Changing a minibinder against a probable nicotinate-nucleotide adenylyltransferase

The target is a probable nicotinate-nucleotide adenylyltransferase from Actinomycetota, or possibly one domain of it.

Target sequence: MNKIGILGGTFDPPHEAHLEIARRSISQFGLNKVVFIPSGNPWQKKDSTSFLHRFEMTKILINESEYFEISDIEKSEENPSYTYETLLRFDHPKKELYFILGSDTAMNIKTWKNHNKLSELTNFLIALRREDNNETLKEYFPFEYSLIDGEKVDLSSSNIRSKLKRNEINDKDLSKEVLNYIKDNNLY

Starting binder sequence: MSKLEKLLGQRGIPLEELIEAVTEYAIELGMSPEEARQLAIDAVLSNRDGDLVEDLMEAVEDYVS

Here is the predicted structure of the unmutated complex.
Amino acid sequence: MNKIGILGGTFDPPHEAHLEIARRSISQFGLNKVVFIPSGNPWQKKDSTSFLHRFEMTKILINESEYFEISDIEKSEENPSYTYETLLRFDHPKKELYFILGSDTAMNIKTWKNHNKLSELTNFLIALRREDNNETLKEYFPFEYSLIDGEKVDLSSSNIRSKLKRNEINDKDLSKEVLNYIKDNNLY
Amino acid sequence: MSKLEKLLGQRGIPLEELIEAVTEYAIELGMSPEEARQLAIDAVLSNRDGDLVEDLMEAVEDYVS
Repeated sequence: MNKIGILGGTFDPPHEAHLEIARRSISQFGLNKVVFIPSGNPWQKKDSTSFLHRFEMTKILINESEYFEISDIEKSEENPSYTYETLLRFDHPKKELYFILGSDTAMNIKTWKNHNKLSELTNFLIALRREDNNETLKEYFPFEYSLIDGEKVDLSSSNIRSKLKRNEINDKDLSKEVLNYIKDNNLY
Repeated sequence: MSKLEKLLGQRGIPLEELIEAVTEYAIELGMSPEEARQLAIDAVLSNRDGDLVEDLMEAVEDYVS
């Protein structure tokens, strides 16, 4: 049995809630590992949100754990990446594949290309955001899923980017190593 | 206020409504209609962050600049 979690996202930047959700998923569902997949998006601005920077920040974030891996499977300079196509290329048995989402992302799943076919490729694990609950989630998410236990998630990349612009960031939001990378490369 | 800005904070926005809002926003920022529509389709269908509208606005602004 080789149970794999997939944690996708832009990781712009990656942050401590990503790690916590991945840790909980492993502990609660017995995953062998979690693979972090930074999104490929060739139309994004190169300087502050390039794939290479987001990949490197994510690699730095997860470096301390043997249970976390990073994949560049969505690296592309020419075409956007779509989760359905990524999971097809990942080619892991559905019975052993677990796609990990925040509830906010899950509630927007119907905007994803071929979203109606995603359940053919993976199982779903969902972490609730502070403002969300399971009743609302059931209304918007059309597939079977399991809730990731624990305190609701309150951190987001968007909020962190805002704090970086205001020079209000602290080490509970970002690891020291990721923050140093951001500063060294003048990101955000 | 653009149509896209009015969608901030909303959940479960219908796909075509979102594509139209992003398209109009890109046109407002100076893109041709054809390029704006294609950008909007690509950005919406590939975006998977929970701050959907905010991220789409930033992505369009970054692309146009």

All structures and binding outcomes here are computed predictions, and none is an experimental measurement.

Trial 1 makes the edit S65V in the binder, and the result is level with the starting design by the score. The terminal serine has no stable partner, and valine only grazes target K46, so the starting design stays.

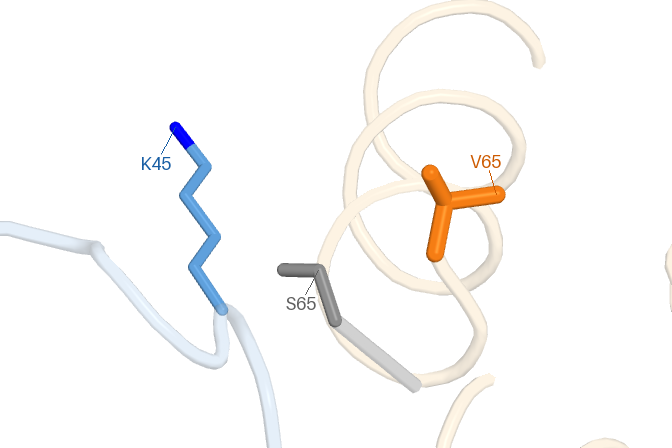
S65V near target K45, with the old side chain in gray, the new one in orange and the target in blue. Here and below, any dashes link polar atoms that lie close in one sampled model; the text goes by what most predictions agree on, which may be fewer bonds.

Trial 2 combines R48D and Y63F, and is inferior by the score. Binder loop residue R48 forms a salt bridge with target E74 and hydrogen bonds to T83 and T105. Aspartate keeps the T83 bond but loses the other two links and sets a negative charge beside E74. Binder F63 lies against target W43 as tyrosine did, so the charge reversal is the likelier cause.

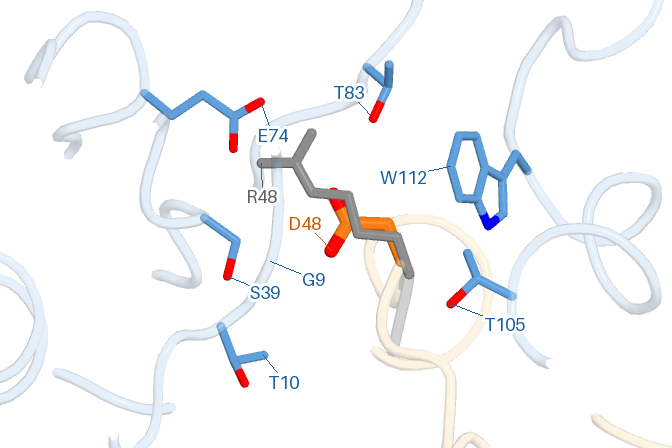
R48D with target G9, T10, S39, E74, T83, T105 and W112.

Trial 3, G12V, is superior by the score. Glycine in this binder loop offers only a backbone hydrogen bond to target N108. Valine instead rests against target M107 and Y140, while the backbones of binder R11 and I13 take up bonding to N108. The loop seems to gain hydrophobic contact without sacrificing its polar anchor. V12 is carried forward.

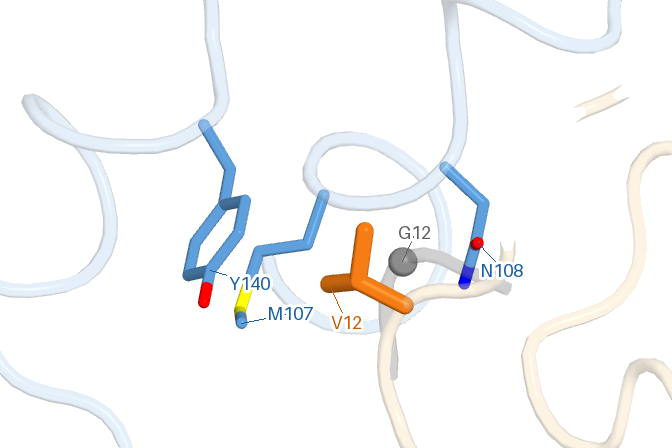
G12V with target M107, N108 and Y140.

Trial 4 pairs R11W with D62G and proves inferior by the score to the best design so far. Tryptophan adds contact with target T136 and Y140 but gives up binder R11's salt bridge to target D132. In the binder's fourth helix, G62 loses aspartate's contact with target K45, and glycine tends to destabilize helices. Either edit could be responsible.

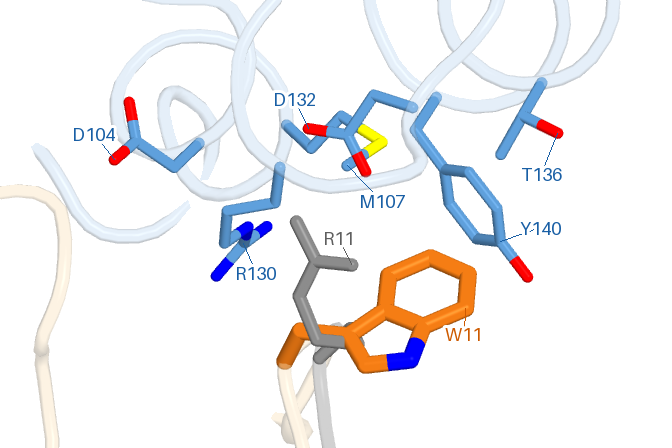
R11W with target D104, M107, R130, D132, T136 and Y140.

In trial 5, L18M and S46V give a design that is inferior by the score. Binder position 18 loses only a faint touch on target T111. In the third helix, position 46 shifts from target Y82 to P80. Binder L45 also leaves Y82, and binder N47 trades its bond to target W112 for bonds to E74 and S81. This rearrangement may be the cost, though neither edit is tested alone.

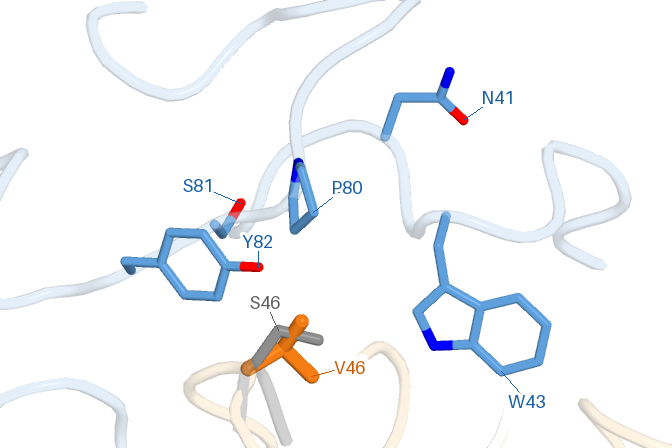
S46V with target N41, W43, P80, S81 and Y82.

Trial 6 introduces V12Y and L52H, and by the score it is far inferior. Binder Y12 still meets target Y140 but loses M107, and binder I13 no longer bonds to target N108. The ring may be too large for the space valine fills. Histidine at binder position 52 retains leucine's contact with N108, but is more polar and may share the blame.

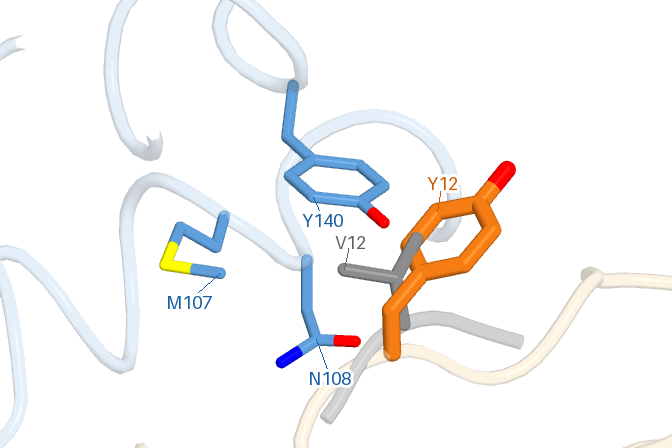
V12Y with target M107, N108 and Y140.

Trial 7, with L39Y and V44T, leaves the score essentially unchanged. In the binder's third helix, tyrosine lies against target W43 as leucine did, and threonine skims target T111 as valine did. Binder N47 gains contact with W43 while binder Y63 loses it, which may be an even trade. Neither edit is kept.

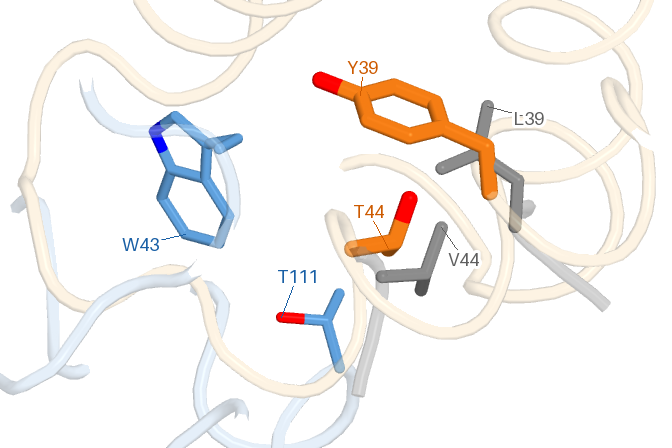
L39Y and V44T with target W43 and T111.

Trial 8 makes D62N and about matches the best design so far by the score. Binder D62 rests against target K45, whereas asparagine only brushes the target loop from W43 to K46. The negative charge appears dispensable in this design, but removing it brings no gain, so D62 stays.

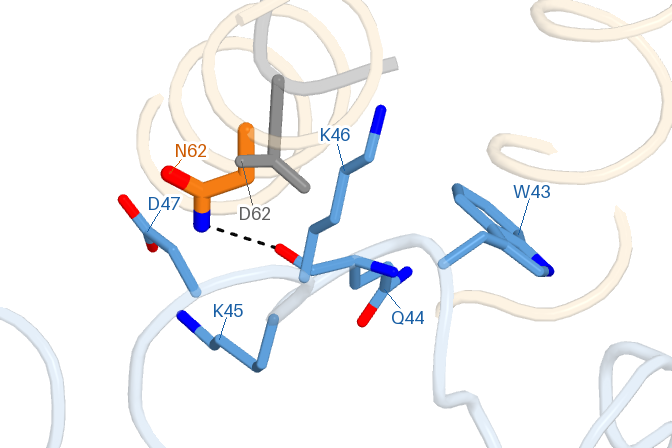
D62N with target W43, Q44, K45, K46 and D47.

Trial 9 brings L45H, which is superior by the score. Leucine in the binder's third helix contacts target Y82 and K113, and its backbone bonds to that of K113. Histidine preserves all of this and adds a hydrogen bond to the backbone of target T111. A ring that can both pack and form a polar bond seems well suited here. H45 joins V12 in the best design so far.

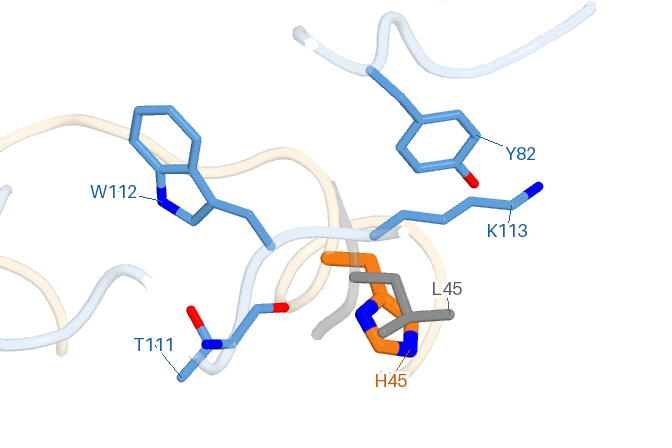
L45H with target Y82, T111, W112 and K113.

With R11Y, trial 10 is inferior by the score. Tyrosine removes a positive charge near target R130 and adds contact with D104, but the salt bridge to D132 becomes a simple hydrogen bond, and the backbones of binder residues 11 and 13 release target N108. Both aromatic replacements tried here forfeit that salt bridge, which suggests it is worth more than extra packing.

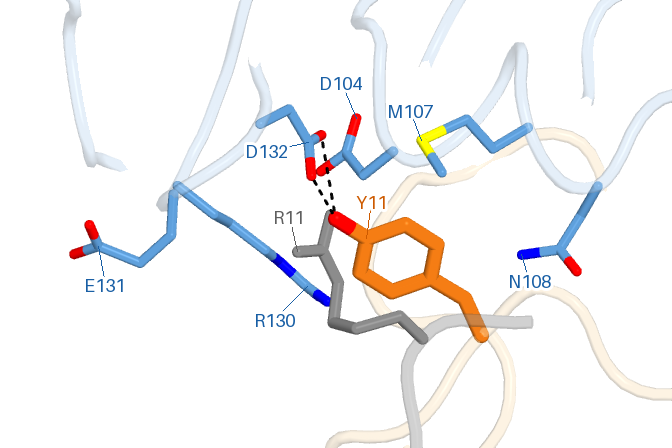
R11Y with target D104, M107, N108, R130, E131 and D132.

Trial 11 makes G50R, and the score finds it inferior. Arginine in this binder loop forms salt bridges with target D104 and D154 and bonds to the backbone of D154 and L155. However, it sits near the positive target R129, glycine's backbone bond to target T105 disappears, and binder D51 loses its salt bridge to target R130. The new contacts apparently fail to make up for disturbing a loop that may rely on glycine's small size and flexibility.

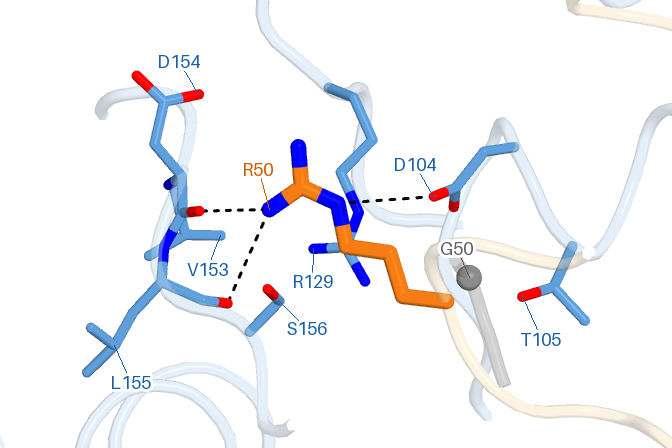
G50R with target D104, T105, R129, V153, D154, L155 and S156.

Trial 12 applies V12G and H45F together, with a far inferior result by the score. Binder G12 hardly reaches target M107 and Y140, and its neighbors lose their backbone bonds to target N108. Binder F45 loses contact with target Y82 and the hydrogen bonds to T111 and K113. Two patches lose contacts at once, so this trial cannot divide the cost between them.

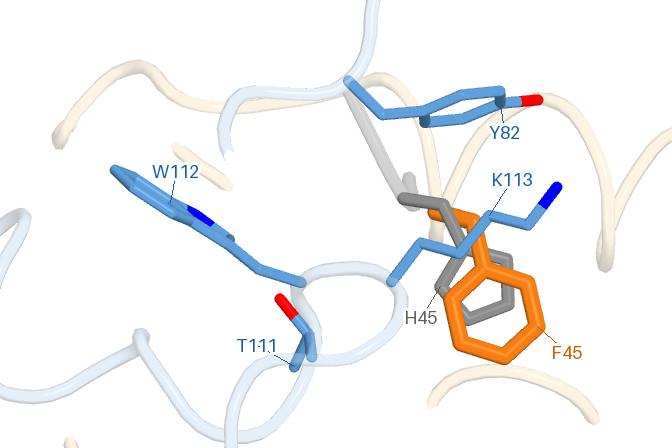
H45F with target Y82, T111, W112 and K113.

Trial 13, R48V, is inferior by the score. In the best design so far, binder R48 pairs with target E74 and bonds to T83, T105 and the backbone of I37. Valine loses all of these links and merely contacts target G9 and W112. Since it brings no repelling charge, the result suggests that arginine's reach and polar bonds are valuable in themselves.

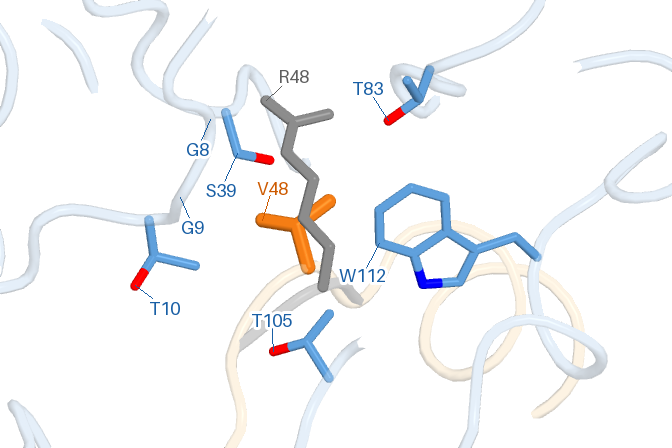
R48V with target G8, G9, T10, S39, T83, T105 and W112.

In trial 14, L39F and Y63A yield a design that is superior by the score. Both binder positions touch target W43 before and after, while binder D62 gains contact with target Q44 and a hydrogen bond to T49. Phenylalanine may suit the tryptophan ring, or alanine may let the fourth helix settle closer. The credit cannot be separated, and both edits are carried forward.

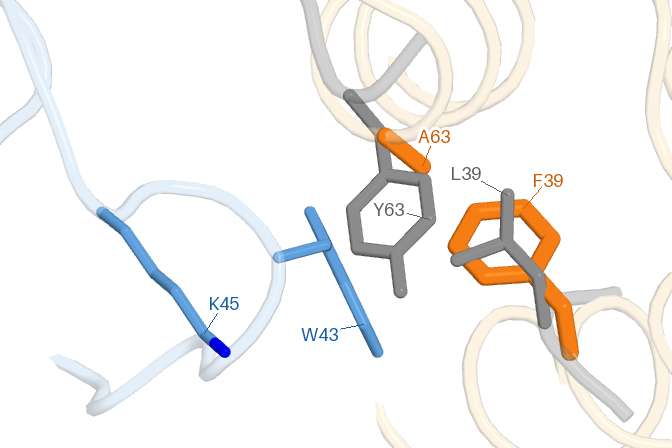
Y63A and L39F with target W43 and K45.

Trial 15 combines L15I and L52M, and by the score the pair is inferior. Binder position 15 still touches target T111, and position 52 still touches N108, so their own contacts do not explain the result. The effect may be indirect, since binder R48 loses its bond to target I37 and binder D51 its salt bridge to target R130.

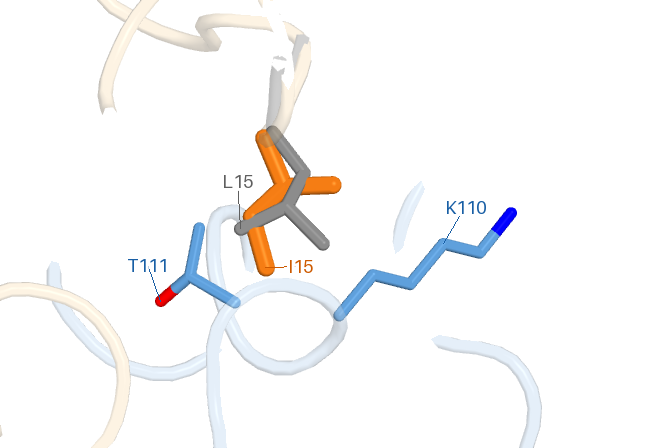
L15I with target K110 and T111.

Trial 16 makes H45F alone, and it is far inferior by the score. Phenylalanine contacts target Y82, T111 and K113, but lacks histidine's bond to T111 and also loses the backbone bond to K113 that even leucine made. Binder R48 loses its bond to target I37, and binder D62 leaves target Q44 and T49. The larger, nonpolar ring probably shifts how the binder sits, and could account for much of the loss in trial 12.

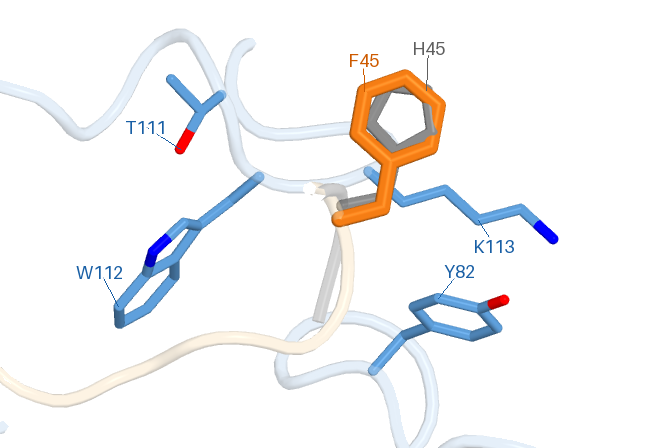
H45F with target Y82, T111, W112 and K113.

The best design overall comes from trial 14 and carries G12V, L39F, L45H and Y63A. It is far superior to the starting design by the score, and its interface is predicted with confidence.

Final binder sequence: MSKLEKLLGQRVIPLEELIEAVTEYAIELGMSPEEARQFAIDAVHSNRDGDLVEDLMEAVEDAVS

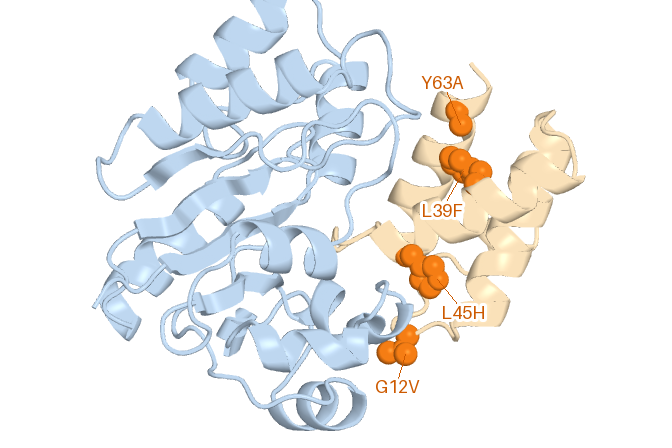
The whole final complex, with the target in pale blue, the binder in pale orange and the side chains that differ from the start as orange spheres.

For this target, the predictions favor a binder loop with arginine at 48, reaching target E74 and T83, and glycine at 50, bonding to target T105. They favor histidine at binder position 45, which packs against target Y82 and K113 and bonds to the backbone of T111. On the binder's other contacting loop, they favor arginine at 11 beside target D132 and a compact hydrophobic valine at 12 against target M107 and Y140, with the flanking backbone bonded to N108.

Target W43 is modelled against nonpolar binder side chains, with F39 and A63 favored as a pair. Binder D49 bonds to target T10, D51 pairs with target R130, and D55 and E58 pair with target R161, though no trial edits these four.

The predictions disfavor phenylalanine at binder position 45, arginine at 50, aromatic rings at 11, short side chains at 48 and, less certainly, tyrosine at 12. Added bulk is not expected to strengthen binding where it displaces the hydrogen bonds and salt bridges already in place.